The starting design was a 119-residue nanobody against a Streptomyces anti-sigma factor antagonist, or possibly one domain of it. All three CDRs sat on a patch of helices and neighboring loops.

Target sequence: MPPHHGARPRPLPSEQTAATADISVVSLHGAIDHHTVDDLSDTLLFPRGTAAARTVINLSAVTFIDSSGINAFITAHHAAQRAGGWLRLAGPIEPVLRVIQIVGLDEIMGCYPSTRRALAA

Starting nanobody: QVQLVESGGGLVQAGGTLKLSCAASGSLSNVLLMAWYRQAPGKQRELVASIVFIGFTRYADSVKGRFTISKDNAENTLYLRMNSLKPEDTAVYYCKAFDFEDQELAAYWGQGTQVTVSS

The structures and binding outcomes here are computational estimates, and none has been measured. Numbering is sequential along each chain, with no antibody scheme applied. Mutations are always in the nanobody, and the partners a residue touches are always on the target.

CDR1 lay against the target's S67, I102 and V103. CDR2 covered the target's S67, I70, N71 and V103 and made a salt bridge to E107, while CDR3 reached D33, F64, D66, V99 and I102. Each candidate was built from and compared with the best design so far, which I'll call the reference.

The first candidate was V52S, in CDR2, where valine had packed on the target's V103. It showed greatly improved predicted binding and became the reference. Serine kept that contact and added a hydrogen bond to the V103 backbone. The nanobody's F53 and I54 also settled onto V103, and F56 onto E107, although R58 lost its salt bridge in this model. A small hydroxyl side chain probably satisfied the backbone while letting the loop sit closer.

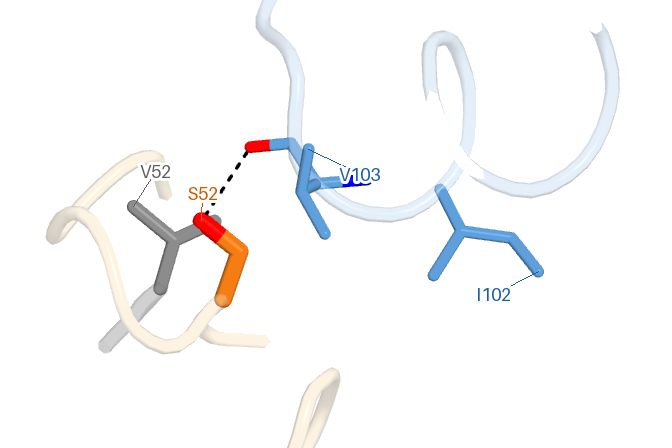
V52S beside the target's I102 and V103, with the old side chain gray, the new one orange and target residues blue. Dashes in these pictures mark polar contacts in a single prediction; the description keeps to bonds found in a majority of the models.

Next came F53M+Q103Y. F53 in CDR2 had rested on S67, I70, N71 and V103, and Q103 in CDR3 on F64. The computed call was favorable, and both mutations were carried forward. Methionine kept all but N71, while tyrosine packed on P3, D33 and F64 and hydrogen-bonded to D33. Elsewhere, the nanobody's N30 gained a hydrogen bond to N71. A flexible hydrophobe and a hydroxyl-tipped ring both plausibly suited their spots, but the credit could not be divided.

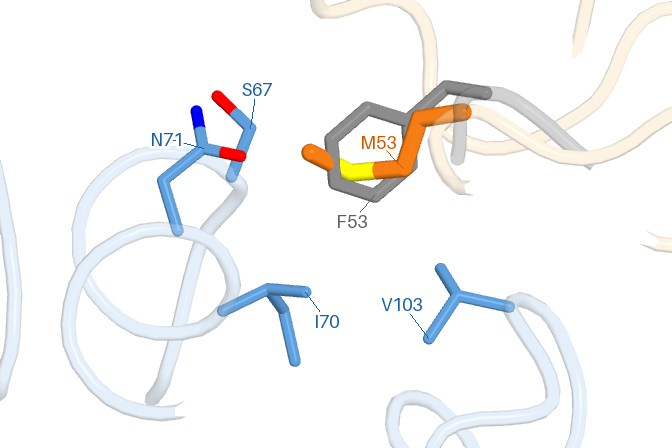
F53M with the target's S67, I70, N71 and V103.

M53W+F98W enlarged both the methionine lying on S67, I70 and V103 and a CDR3 phenylalanine lying on I102. Predicted binding fell sharply, and the pair was dropped. No reliable bound arrangement emerged, so there were no new contacts to read. Crowding by either tryptophan is a reasonable guess.

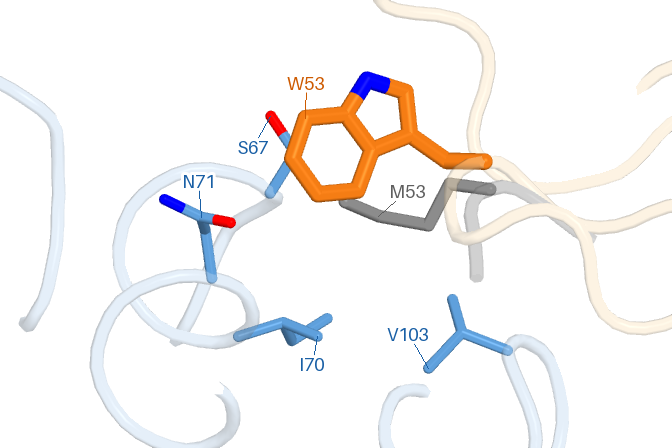
M53W with the target's S67, I70, N71 and V103.

M53Q+Y103F changed the same methionine and removed the tyrosine hydroxyl that bonded to D33. This variant showed reduced predicted binding and was set aside. Glutamine hydrogen-bonded to N71 and the S67 backbone but lost V103, and phenylalanine touched only F64. The new polar contacts apparently did not make up for what was lost at one or both sites.

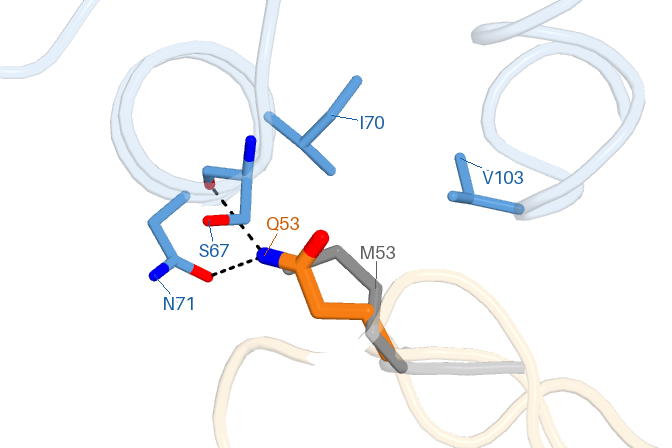
M53Q with the target's S67, I70, N71 and V103.

In F56V+D99L, the CDR2 phenylalanine had covered G104, E107 and I108, while the CDR3 aspartate had no stable partner. The prediction was favorable, making this the new reference. Valine touched only G104, and leucine had no stable partner either. CDR1 shifted, however: S29 and N30 gained hydrogen bonds involving backbone at the target's S67, and N30 left N71 and packed on D66. The mutated residues' own contacts do not explain the gain, and better loop seating is only a possibility.

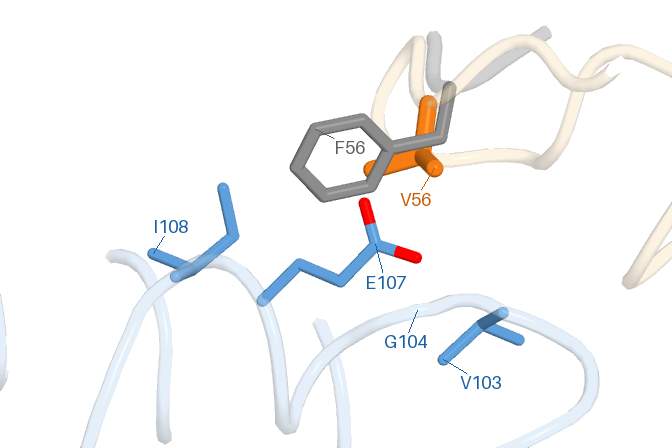
F56V with the target's V103, G104, E107 and I108.

N30R+R58S replaced two polar contributors. N30 in CDR1 had hydrogen-bonded to D66 and S67. R58 in CDR2, by now salt-bridged to E107 again, had also bonded to the backbone of Q101 and I102. Modelled binding went steeply down, so the reference stayed. R30 bridged to D66 and bonded to H34 but left S67, and S58 held nothing consistently. Serine was presumably too short to replace arginine, though a bulky R30 could also have hurt.

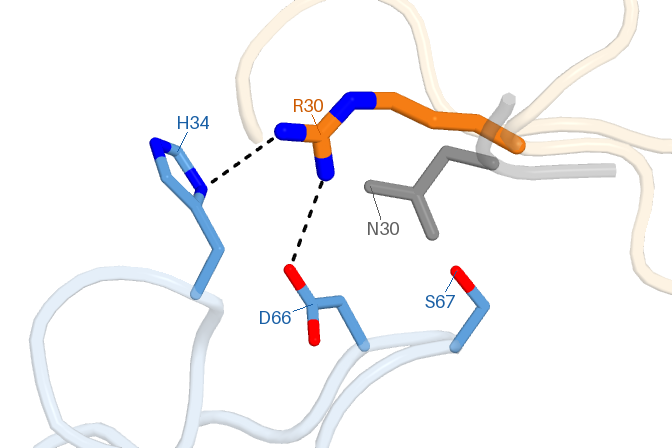
N30R with the target's H34, D66 and S67.

R58K alone asked less of that position, exchanging the arginine on Q101, I102 and E107 for another positive residue. Predicted binding was essentially unchanged, and arginine was retained. Lysine kept the E107 salt bridge without the backbone hydrogen bonds, suggesting that those bonds were dispensable when a long, positive side chain remained.

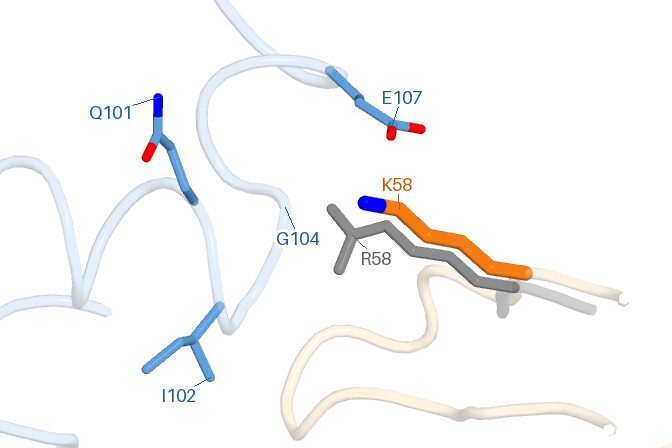
R58K with the target's Q101, I102, G104 and E107.

N30G removed the side chain that bonded to D66 and S67. The computed verdict was neutral, and it was not adopted. Glycine only grazed S67, while the nanobody's L105 picked up packing on R98. The asparagine's hydrogen bonds seemed to add little overall, perhaps because water could satisfy the same groups.

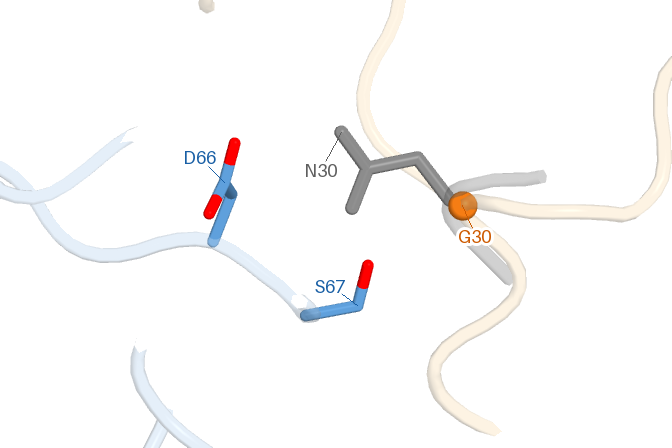
N30G with the target's D66 and S67.

I54R+F100M altered two hydrophobic contacts: I54 in CDR2 against the target's I74, V103 and L105, and F100 in CDR3 against F64, D66 and V99. Predicted binding dropped a long way, and neither was kept. The complex could not be modelled with confidence. Putting a charge against nonpolar residues would be costly, but losing the ring might have mattered too.

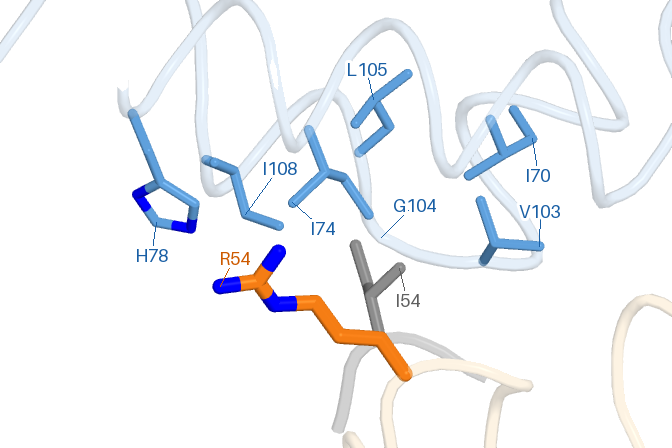
I54R with the target's I70, I74, H78, V103, G104, L105 and I108.

S52T+Y103R changed the serine bonded to the V103 backbone and the tyrosine on D33 and F64. The variant showed about the same predicted binding, leaving the reference in place. Threonine preserved the hydrogen bond, and arginine formed a salt bridge with D33 while still packing on F64. Each appeared able to do its predecessor's job.

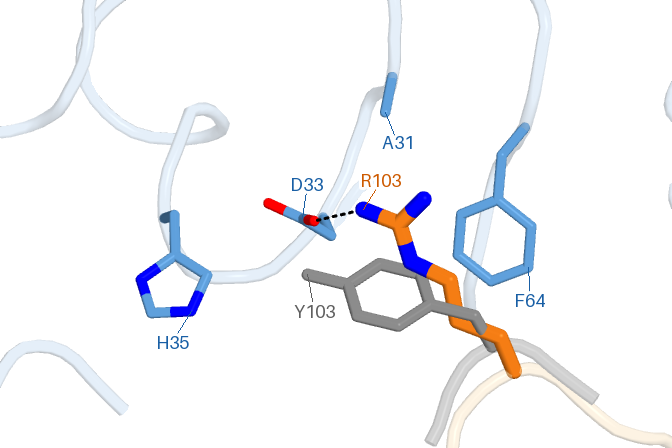
Y103R with the target's A31, D33, H35 and F64.

S29T+R58K paired a CDR1 change, where the serine's backbone had bonded to S67, with lysine in place of the arginine on Q101, I102 and E107. The modelled effect was neutral, and the pair was not taken up. Threonine barely reached S67, and this time lysine only brushed Q101 and E107. Even a firm salt bridge therefore seemed optional.

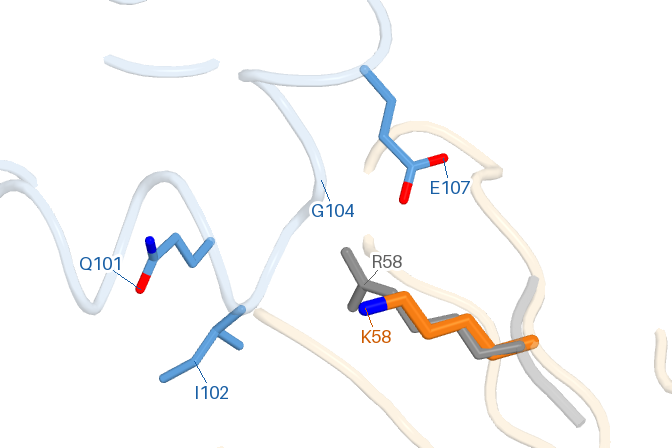
R58K with the target's Q101, I102, G104 and E107.

I54N put a polar side chain of similar size where isoleucine had packed on the target's I74, V103 and L105. The predicted direction was strongly downward, and isoleucine stayed. Asparagine touched I74, V103 and I108 and even bonded to the V103 backbone, but it lost the target's L105, and the nanobody's N30 loosened its hold. As a single mutation, this was good evidence that the site preferred a hydrophobe, probably because burying an amide cost more than one hydrogen bond repaid.

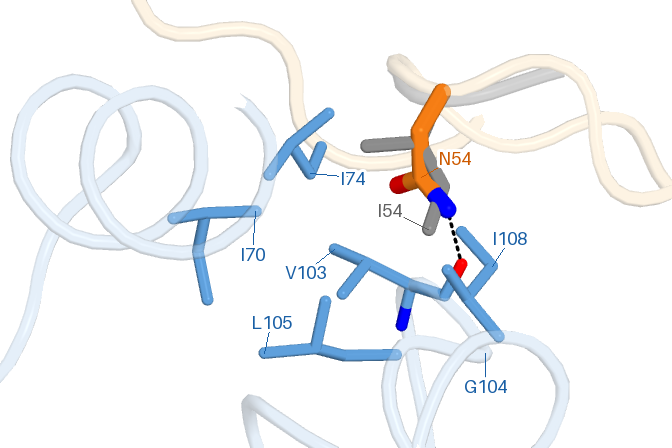
I54N with the target's I70, I74, V103, G104, L105 and I108.

Y103R was then tried alone, replacing the tyrosine on D33 and F64. It showed no real change in predicted binding, so tyrosine remained. Arginine again bridged to D33 and lay on F64. Both residues offer a flat surface and a hydrogen-bond donor, which may be why they were interchangeable.

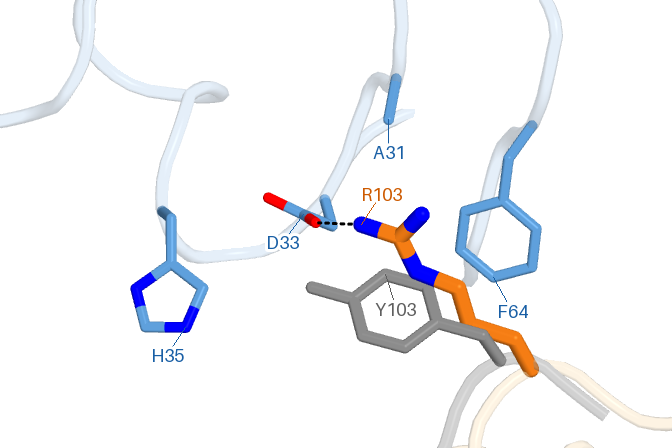
Y103R with the target's A31, D33, H35 and F64.

V56R+Y103R combined that swap at D33 and F64 with a change to the valine resting on G104. The computed call was unfavorable, and the candidate was discarded. R56 traded G104 for a salt bridge to E107, R103 behaved as before, and the nanobody's L32 lost S67. Since Y103R alone was neutral, V56R was the likely cause, possibly because it placed another positive charge near R58.

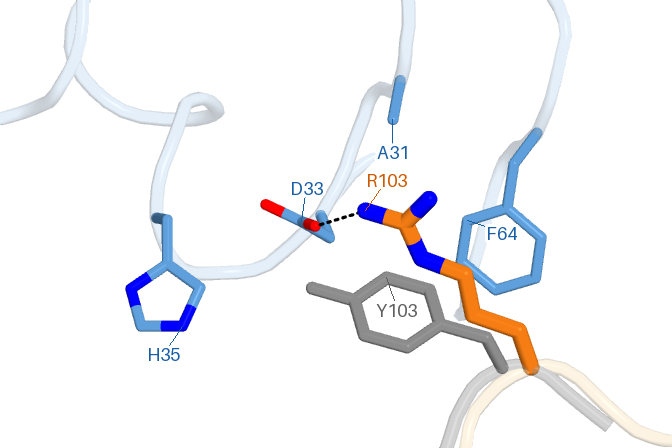
Y103R with the target's A31, D33, H35 and F64.

N30S+L105H changed the asparagine on D66 and S67 and the nanobody's L105, a CDR3 residue that lightly touched R98 and I102. Predicted binding declined, and the reference held. Neither new residue found a lasting partner, and the nanobody's L32 and Y103 lost packing on S67 and D33, respectively. The tolerance for N30G casts suspicion on the histidine, but neither mutation was tested alone.

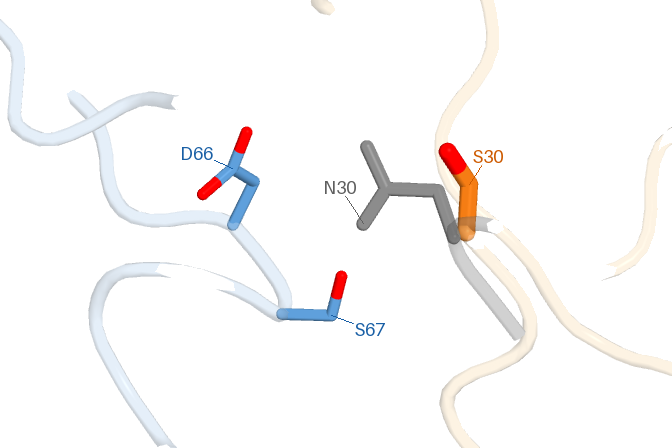
N30S with the target's D66 and S67.

L28T changed a CDR1 leucine with no consistent target contact. The variant showed similar predicted binding and was not carried forward. Threonine also stayed clear of the target, as one might expect outside the interface. The nanobody's N30 shed some contact with D66 and S67 at no apparent cost.

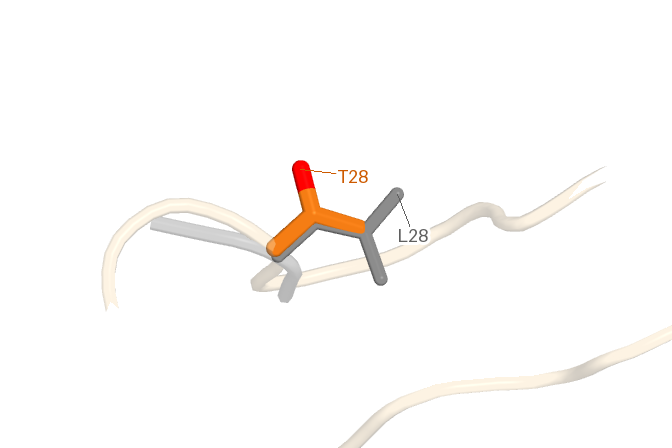
L28T, with no target residue close enough to be drawn.

N30G+F100Y removed the asparagine on D66 and S67 and added a hydroxyl to the ring on F64, D66 and V99. The prediction was neutral, and the reference was kept. Glycine again skimmed S67, and tyrosine reproduced the phenylalanine's packing. With N30G neutral alone, the extra hydroxyl looked tolerated but unhelpful.

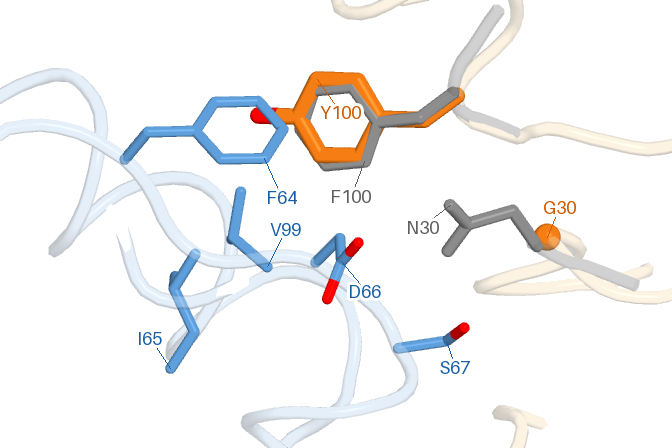
F100Y and N30G with the target's F64, I65, D66, S67 and V99.

The best design overall was the reference carrying V52S+F53M+F56V+D99L+Q103Y. Its predicted binding was far better than the start's, and its interface was modelled with confidence.

Final nanobody: QVQLVESGGGLVQAGGTLKLSCAASGSLSNVLLMAWYRQAPGKQRELVASISMIGVTRYADSVKGRFTISKDNAENTLYLRMNSLKPEDTAVYYCKAFLFEDYELAAYWGQGTQVTVSS

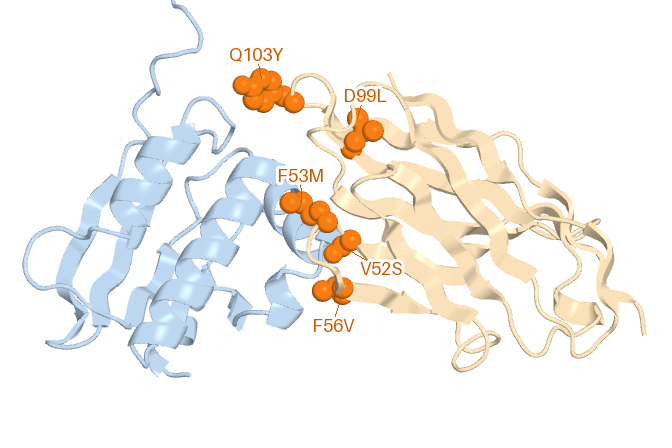
The final complex, with the target pale blue, the nanobody pale orange and side chains that differ from the start as orange spheres.

For this target, the predictions favored a snug CDR2 around the target's V103. That meant a small hydroxyl residue at nanobody position 52 to bond to the backbone, and a hydrophobe at 54 against I74, V103 and L105. Methionine at 53 and valine at 56 belonged to improved designs, though each arrived with another mutation. Position 58 accepted arginine or lysine near the target's E107.

In CDR3, the predictions supported phenylalanine or tyrosine at 100 against the target's F64, D66 and V99, and tyrosine or arginine at 103 to engage both D33 and F64. CDR1 tolerated threonine at 28 or 29 and glycine at 30.

The clearest thing to avoid was a polar residue at nanobody position 54, followed by arginine at 56. Paired tryptophans at 53 and 98 also fared badly, as did the pair that shortened 58 while enlarging 30. Extra hydrogen bonds or salt bridges did not reliably raise predicted binding, particularly when they displaced hydrophobic packing.